A nanobody against a Snodgrassella alvi peptidase domain protein

The surface this nanobody covers is a largely hydrophobic patch of strands, bordered by loops, on the peptidase S24/S26A/S26B/S26C domain-containing protein of Snodgrassella alvi. Every structure here is computed, and every outcome comes from comparing predicted interfaces rather than from measurement.

The target sequence is: MVEVSEKWARNNIGNNLKSISIITASGDSMHPTFHNGDWLFVDQTINFYEGDGIYVFASAIGLKVKRLQRALNGDLWVVSDNKAYTIDVIPKSELDTIKICGKVVATLRLERI

The starting nanobody is: QVQLVESGGGLVQAGASLRLSCAASGSIDSSRILVMGWYRQAPGKQRELVAAIITQNGETNYADSVKGRFTISRDRAKNMVYLQMNSLKPEDTAVYYCNFIIFEGGEITQSWGQGTQVTVSS

Co-folded model of the target and the binder:
């Protein structure tokens, strides 16, 4: 699971100015795409779904970093790249229960031996 | 686009100190530099991270092999990064490279310096 602080979210949600924020990945749900401890570079100006990609988004249970994919029927698939995890589906009628905060545009692996 | 120039390398005895400096040449908006870092490569080995610093908040990360001996710092106004290397060991012998991670024009790019040799004799 990747953790994102509430302070980061509060300071960055709704910012329409072009900016990059750096957050630290936690957990293994996005392995092998990125790993625990990696720095994730998040473009906060992309606060909407613009196609398949890895997003930071707010949900009822907190901030998450996952791959988002829109199905043909309009549902939103929340995908962990680690195949040990199941895909969550958000019905199109419930898309307002999440808020996209930014898109991960790069990762940097910080030192894992 | 951005050119990086390292300085401060040399030949020293084990236990000595060196301070590496890296400057960006040219005009660059400091707010676009996201991470400054130092990497090293010994002969026959892969280039490895030594230390990195997030320019916005000063958060640092160090390789385990240098933790407690090396200190990274930056001067944001001058777009400079430094590596203070204390208690040097022969195992620290390598070419040291400066690296900036830059966000510009919607893209994350990296700039690398040419490298500076550090040799630690026993």
């Amino acid at each position: 699971m990747v953790e994102v602080s509430e302070k980061w979210a509060r300071n960055n949600i709704g910012n329409n100015l072009k900016s990059i924020s750096i957050i630290t990945a936690s957990g293994d749900s996005m392995h092998p795409t990125f790993h625990n401890g990696d720095w994730l570079f998040v473009d906060q100006t992309i606060n909407f779904y613009e196609g398949d990609g890895i997003y930071v988004f707010a949900s009822a249970i907190g901030l998450k970093v996952k791959r988002l994919q829109r199905a043909l029927n309009g549902d939103l698939w929340v995908v962990s790249d680690n195949k040990a995890y199941t895909i969550d589906v958000i019905p199109k009628s419930e898309l307002d229960t999440i808020k996209i905060c930014g898109k991960v545009v790069a990762t940097l692996r910080l030192e894992r031996i | 686009q951005v050119q990086l120039v390292e300085s401060g390398g040399g030949l020293v005895q084990a236990g000595a100190s060196l301070r590496l400096s890296c400057a960006a040449s040219g005009s660059i908006d400091s707010s676009r530099i996201l991470v400054m870092g130092w990497y090293r490569q010994a002969p026959g080995k892969q280039r490895e991270l030594v230390a990195a610093i997030i320019t916005q908040n000063g958060e640092t990360n160090y390789a385990d092999s240098v933790k407690g001996r090396f200190t990274i710092s930056r001067d944001r106004a001058k777009n400079m990064v430094y590596l203070q290397m204390n208690s040097l060991k022969p195992e620290d012998t390598a070419v040291y490279y400066c690296n900036f991670i830059i966000f510009e024009g919607g893209e994350i790019t990296q700039s690398w310096g040419q490298g500076t040799q550090v040799t630690v004799s026993s």

At the start, the binder's CDR1 lies against target Ile20, Trp39 and Phe41, its CDR2 gathers around target Trp39, and its CDR3 reaches target Ile20, Phe41, Ala106 and Leu108. Numbering runs sequentially along each chain and follows no antibody scheme. Each step edits the best design so far, called the parent, and is judged against it.

Would you expect the Phe103Tyr variant to bind the target less or more avidly than the parent? About equally, the prediction says, so the parent stays. At this CDR3 position, either ring rests on target Ile20, and the added hydroxyl seems to make little difference in this pose.

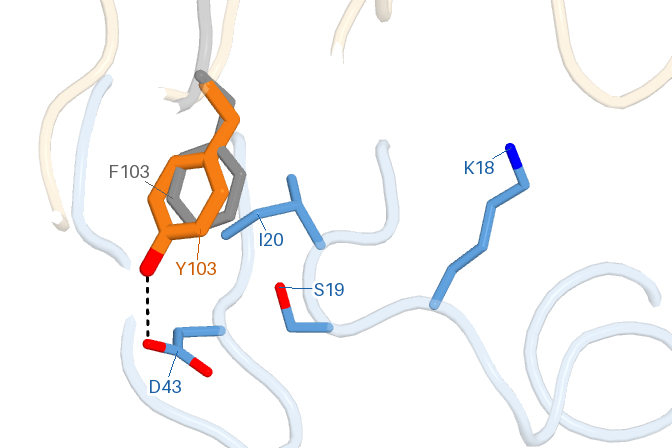
Phe103Tyr is shown beside target Lys18, Ser19, Ile20 and Asp43, with the old side chain gray, the new one orange and the target's residues blue. Dashes in these pictures mark polar contacts in a single prediction; the text goes by what most predictions agree on, which may be fewer bonds.

Does Ile101Asp strengthen the binder's hold on the target? No, predicted binding gets weaker. Ile101 of CDR3 sits against target Phe41 and Leu108, whereas the aspartate variant cannot be placed reliably. Burying a charge between those hydrophobic side chains would probably strip away its water and offer nothing in return.

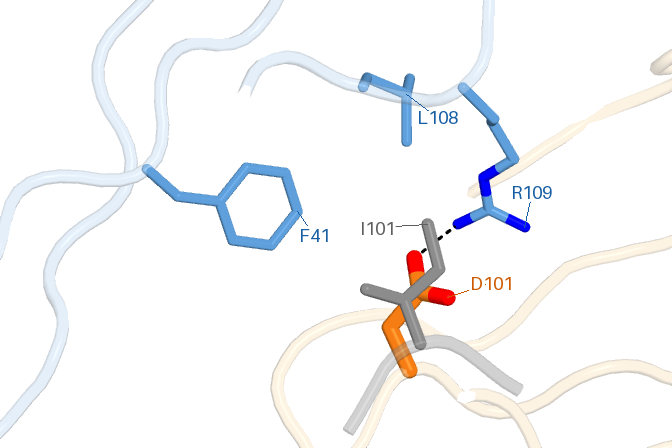
Ile101Asp is shown with target Phe41, Leu108 and Arg109.

What happens to binding when the binder carries Leu34Trp + Val35Trp + Glu59Trp? It is predicted to deteriorate. In the parent's CDR1, Leu34 meets target Ile20 and Phe41, and Val35 meets target Trp39 and Phe41, while Glu59 of CDR2 lies on that same Trp39. The variant has no dependable pose. The large rings may crowd the interface, though this step cannot separate their effects.

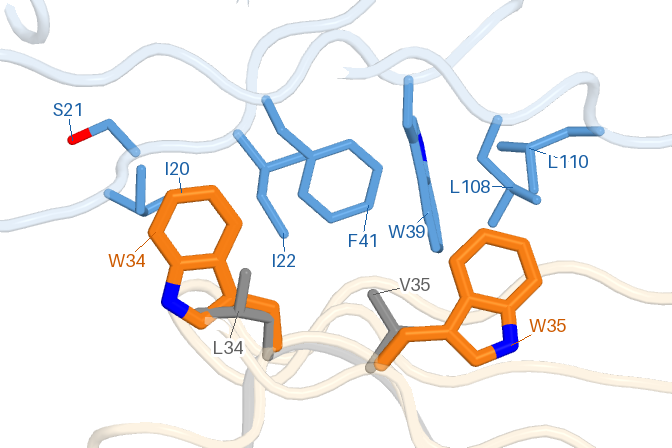
Leu34Trp + Val35Trp, laid onto the parent's pose, are shown with target Ile20, Ile22, Trp39 and Phe41.

Can you tell whether Glu59Lys + Ile101Leu + Ile108Arg binds less or more avidly than the parent? Less avidly, by the prediction. Binder Glu59 touches target Trp39, and the two CDR3 isoleucines share target Phe41, with binder Ile108 also reaching target Ala106. Where their replacements sit is uncertain. Arginine seems a poor match for a nonpolar spot, but any of the edits could contribute.

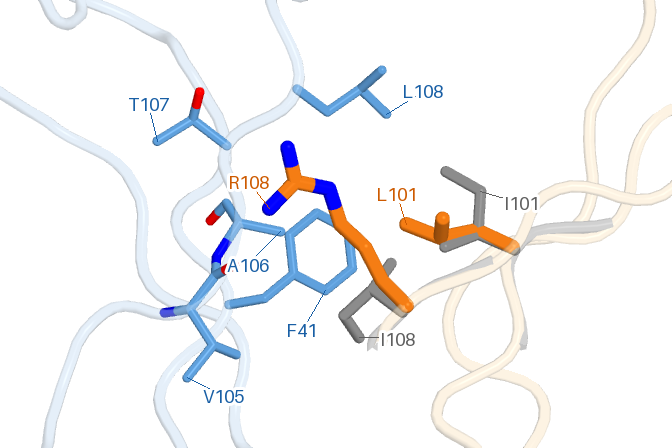
Ile101Leu + Ile108Arg, laid onto the parent's pose, are shown with target Phe41, Val105, Ala106 and Leu108.

Does Leu34Trp alone tighten the binder's grip? No, the modelled grip weakens. Leucine fits against target Ile20 and Phe41, and with tryptophan no trustworthy pose emerges, perhaps for lack of room. This edit is therefore unfavorable even without the other two tryptophans, although that does not clear them.

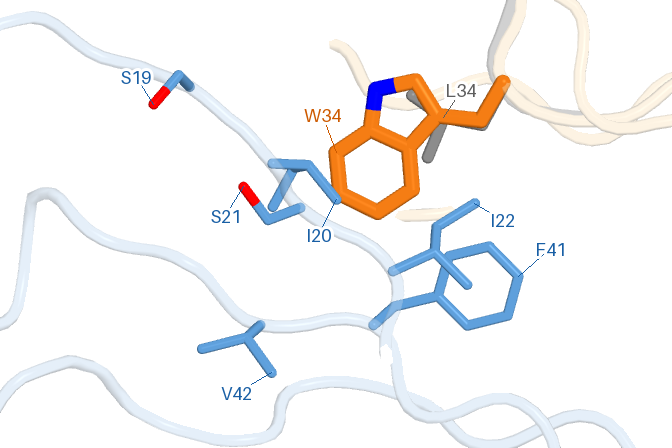
Leu34Trp, laid onto the parent's pose, is shown with target Ile20, Ile22 and Phe41.

What becomes of binding with Leu34Ile? It is expected to deteriorate. Leucine's fit against target Ile20 and Phe41 again gives way to an uncertain placement. Isoleucine has the same size but branches closer to the backbone, so this position appears sensitive to shape as well as bulk.

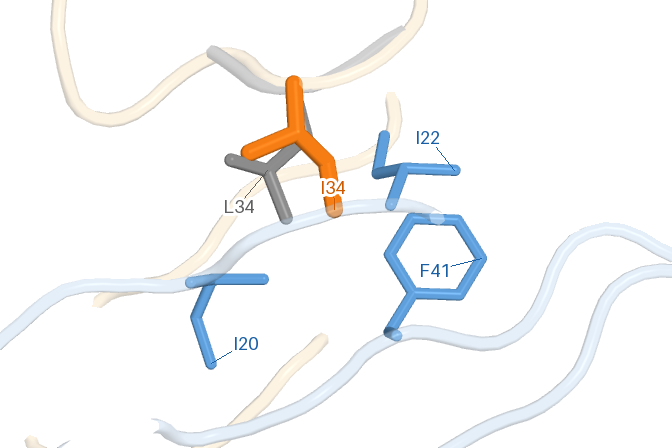
Leu34Ile, laid onto the parent's pose, is shown with target Ile20, Ile22 and Phe41.

Will the Ala52Pro variant bind less or more avidly than the parent? More avidly, as computed, and it becomes the new parent. Alanine at this CDR2 position reaches only target Trp39. Proline keeps that contact and adds target Leu108 and Leu110. Its compact, nonpolar ring plausibly fills space that a methyl group leaves open, and it may also stiffen the backbone.

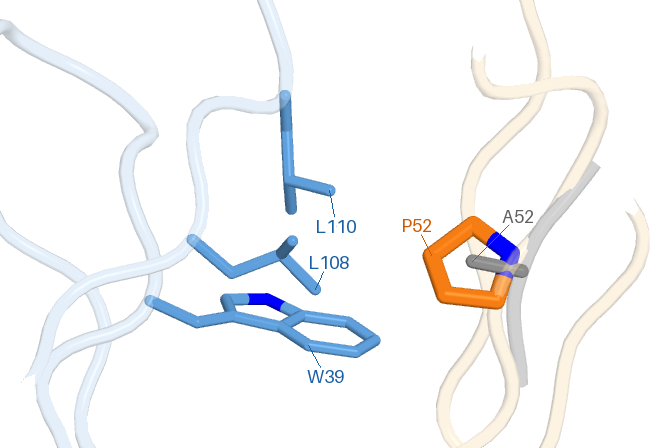
Ala52Pro is shown with target Trp39, Leu108 and Leu110.

Does Ile101Thr strengthen the hold on the target? No, predicted binding gets much weaker. The isoleucine lies against target Phe41 and Leu108, while the threonine variant finds no reliable position. Threonine keeps the branching but is smaller and polar. Taken with the aspartate result, this suggests that the site needs a substantial hydrophobic side chain.

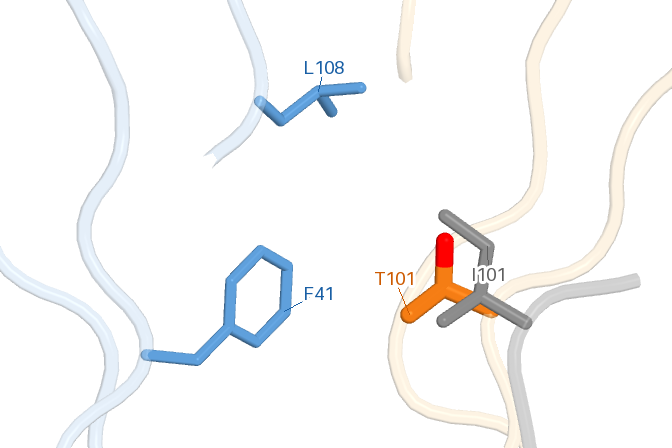
Ile101Thr is shown with target Phe41 and Leu108.

How does binding respond to Ile101Leu + Phe103Ile + Ile108Phe? It is predicted to deteriorate sharply. Between them, these CDR3 residues of the parent cover target Ser19, Ile20, Phe41, Ala106 and Leu108, and the variant's pose is too uncertain to read. All the replacements are hydrophobic, so oiliness alone seems insufficient, though no single edit can be blamed.

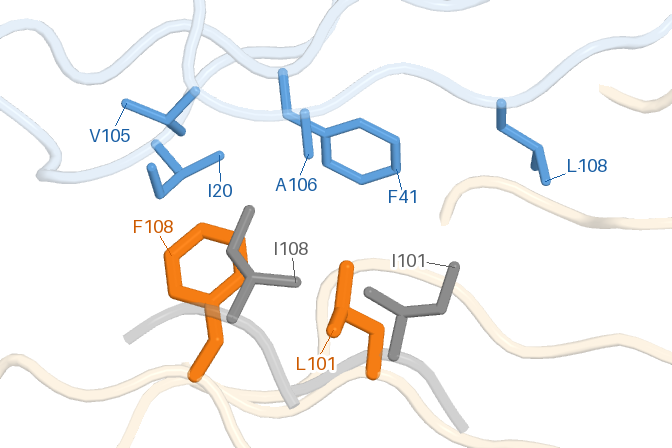
Ile101Leu + Ile108Phe, laid onto the parent's pose, are shown with target Ile20, Phe41, Ala106 and Leu108.

Would you say the Thr109Ser variant binds less or more avidly than the parent? Far less avidly, according to the prediction. Thr109 of CDR3 has no lasting contact with the target, yet with serine the binder's placement becomes doubtful. The contacts do not explain this. Threonine's branch might help the loop keep its shape.

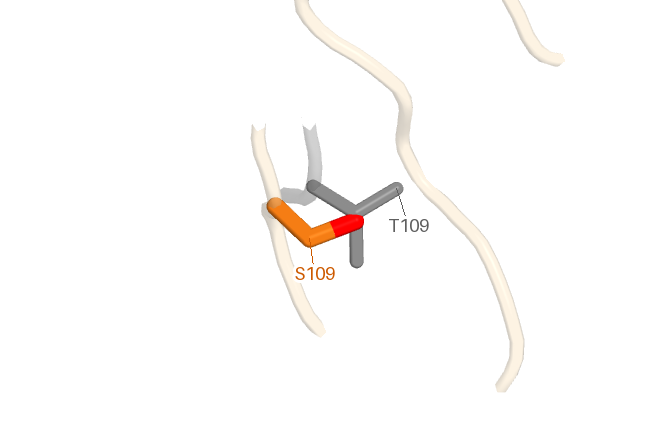
Thr109Ser is shown, with no target residue near enough to draw.

Does Pro52Met + Ile54Leu + Phe103Ser strengthen binding? No, computed binding gets much weaker. In the parent, Pro52 and Ile54 of CDR2 together cover target Ile22, Trp39, Leu108 and Leu110, and binder Phe103 meets target Ser19 and Ile20. The variant's position cannot be pinned down. A reshaped CDR2, the missing aromatic ring or both could be responsible.

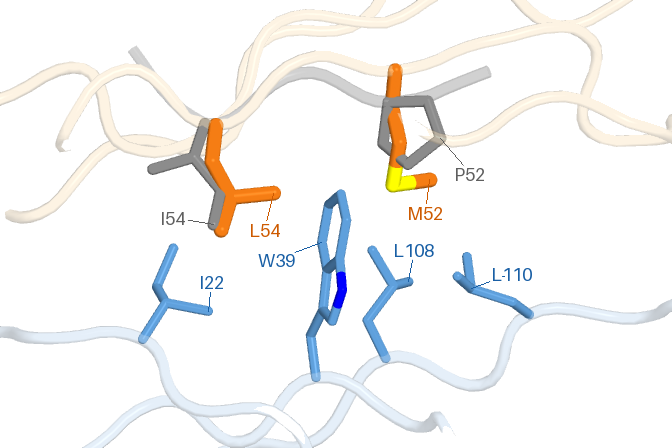
Pro52Met + Ile54Leu are shown with target Ile22, Trp39, Leu108 and Leu110.

What happens when the binder carries Ser30Lys + Gln56Asp + Glu104Ser? Binding is predicted to improve, and all three edits pass into the parent. None of the old residues touches the target steadily. Afterward, Lys30 in CDR1 grazes target Leu17, Ser104 in CDR3 grazes target Asn15, and Asp56 in CDR2 still has no steady partner. The pose also shifts, and binder Arg32 now lies against target Leu17 and hydrogen bonds to the backbone of target Leu17 and Ile20. That anchoring may explain the gain, which belongs to the edits as a group.

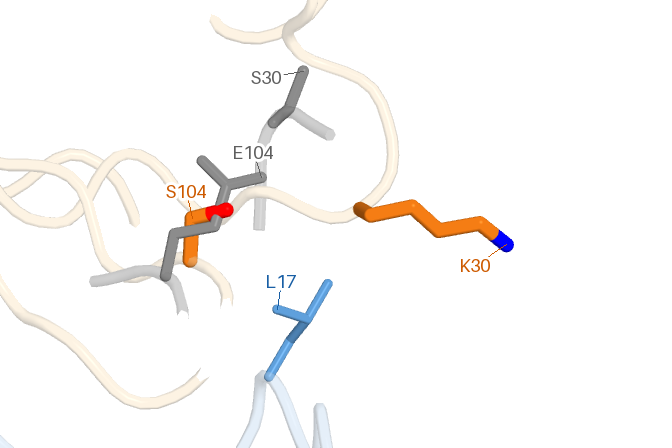
Ser30Lys + Glu104Ser are shown with target Leu17, the old binder laid onto the new pose.

Does the Lys30Leu variant bind less or more avidly than the parent? Far less avidly, as modelled. Lysine's light touch on target Leu17 disappears, the binder moves on the target, and binder Arg32 loses its packing and hydrogen bonds there. Lys30 seems to support that arrangement indirectly.

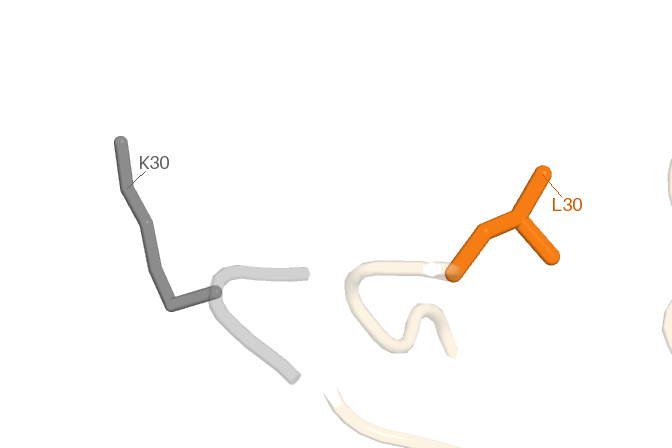
Lys30Leu is shown with the old binder laid onto the new pose and no target residue near enough to draw.

Does Ser104Asp strengthen the binder's hold? No, predicted binding weakens. Serine brushes target Asn15, and aspartate keeps no steady contact. So small a loss explains little, though a negative charge, which the original glutamate also carries, may be unwelcome here.

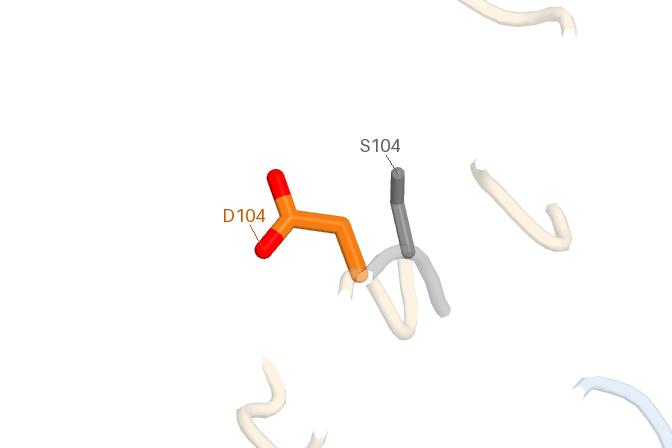
Ser104Asp is shown, with no target residue near enough to draw.

What does Gln110Glu do to binding? It is predicted to improve greatly, and the variant becomes the parent. This CDR3 glutamine has no stable contact, but glutamate settles against target Met1 and Val2. Tyr39 of the binder's framework gains a hydrogen bond to the backbone of target Met1, binder Ile108 trades target Ala106 for Val4 and Trp8, and binder Asp64 leaves target Ile113. Engaging the target's N-terminal segment probably drives the gain, perhaps aided by attraction to its terminal amino group.

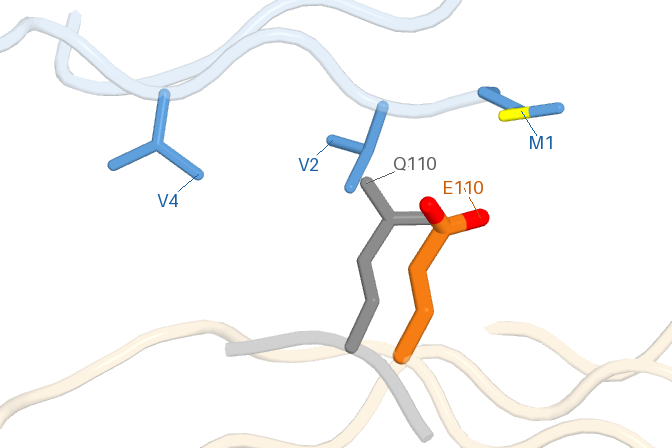
Gln110Glu is shown with target Met1, Val2 and Val4.

Would you expect the Phe103Tyr variant to bind less or more avidly than this parent? Less avidly, the prediction says. Phe103 now lies among target Trp8, Leu17 and Ile20, whereas tyrosine meets target Ser19 and Ile20. The pose changes, and although binder Leu49 gains target Leu108, binder Arg32 lets go of target Leu17 and binder Tyr39 loses its hydrogen bond to target Met1. The hydroxyl tolerated earlier seems ill suited to these more hydrophobic surroundings.

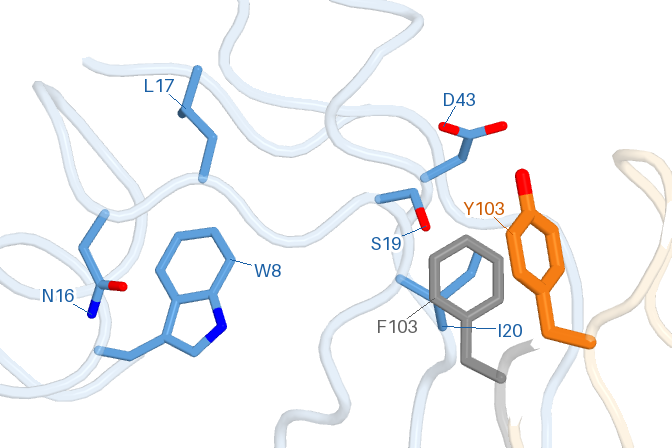
Phe103Tyr is shown with target Trp8, Leu17, Ser19 and Ile20.

Does Ile108Leu tighten the grip? No, computed binding gets much weaker. Isoleucine spans target Val4, Trp8 and Phe41, while leucine keeps only Phe41. Binder Glu110 and Trp112 both lose target Met1, though binder Leu49 gains target Leu108 and Leu110. Isoleucine's shape may help hold the target's N-terminal segment in place.

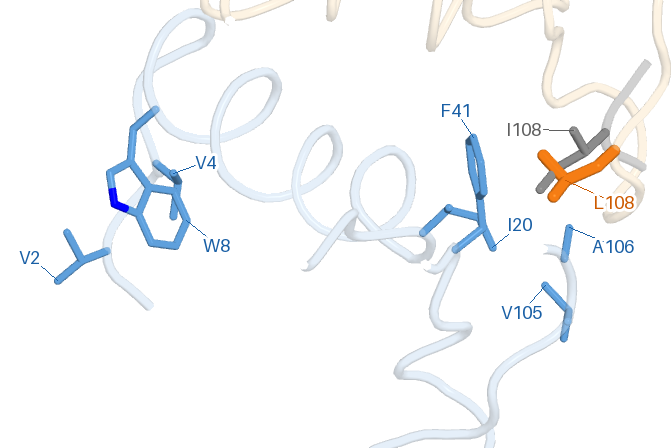
Ile108Leu is shown with target Val2, Val4, Trp8 and Phe41.

What happens to binding with Gly105Ser? It is expected to stay roughly level, and the parent is kept. This CDR3 glycine skims target Gly14, while serine's backbone hydrogen bonds to target Asn15. That bond may merely replace one to water.

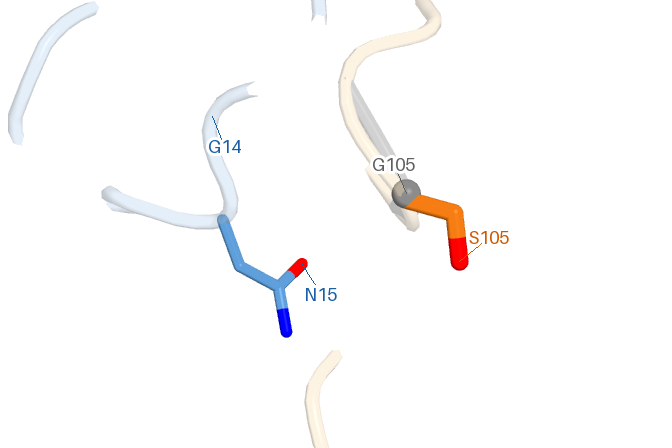
Gly105Ser is shown with target Gly14 and Asn15.

Will the Leu34Pro variant bind less or more avidly than the parent? Far less avidly, by the prediction. Leucine rests on target Ile20 and Phe41, and the proline variant has no reliable placement. Proline has less reach and may distort CDR1, again suggesting a need for leucine's shape.

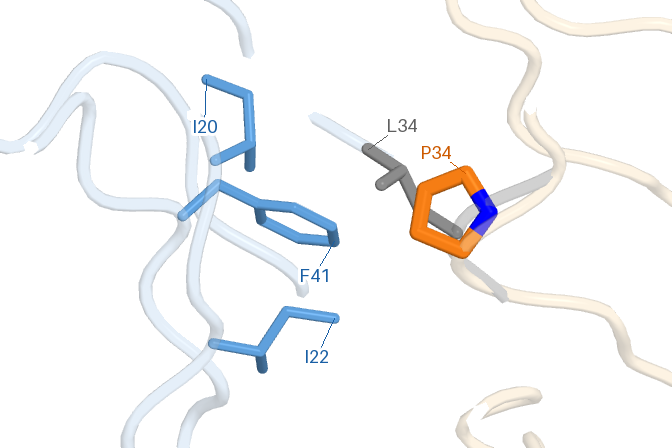
Leu34Pro, laid onto the parent's pose, is shown with target Ile20, Ile22 and Phe41.

The best design overall carries Ser30Lys + Ala52Pro + Gln56Asp + Glu104Ser + Gln110Glu. It is predicted to bind far better than the start, with a confidently modelled interface. Its sequence is: QVQLVESGGGLVQAGASLRLSCAASGSIDKSRILVMGWYRQAPGKQRELVAPIITDNGETNYADSVKGRFTISRDRAKNMVYLQMNSLKPEDTAVYYCNFIIFSGGEITESWGQGTQVTVSS

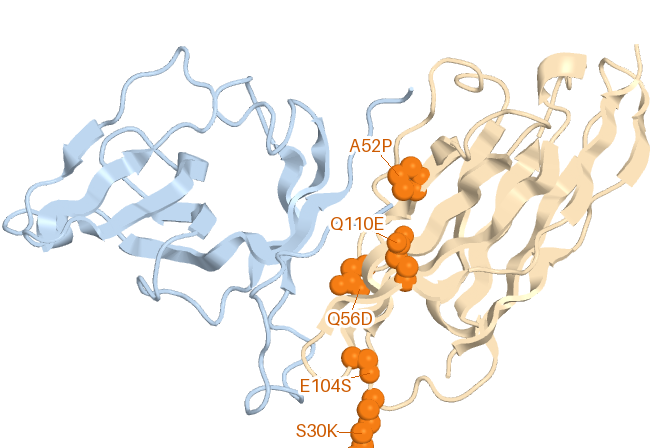
The final complex is shown with the target pale blue, the binder pale orange and the side chains that differ from the start as orange spheres.

What, then, does this target want? The predictions favor a closely fitted hydrophobic core: binder Leu34, Val35 and Ile101 around target Phe41, and binder Pro52 and Ile54 against target Trp39. They favor phenylalanine at binder position 103 and isoleucine at 108, both reaching target Trp8. At the edges, they favor binder Glu110, Tyr39 and Trp112 on the target's N terminus, and binder Arg32 hydrogen bonded to the backbone of target Leu17 and Ile20, apparently supported by binder Lys30.

On the binder, the predictions disfavor small polar residues at 101, leucine at 30, aspartate at 104, and tryptophan, isoleucine or proline at 34. They also advise caution with conservative edits, since Leu34Ile, Ile108Leu, Thr109Ser and, in the final pose, Phe103Tyr each weaken modelled binding.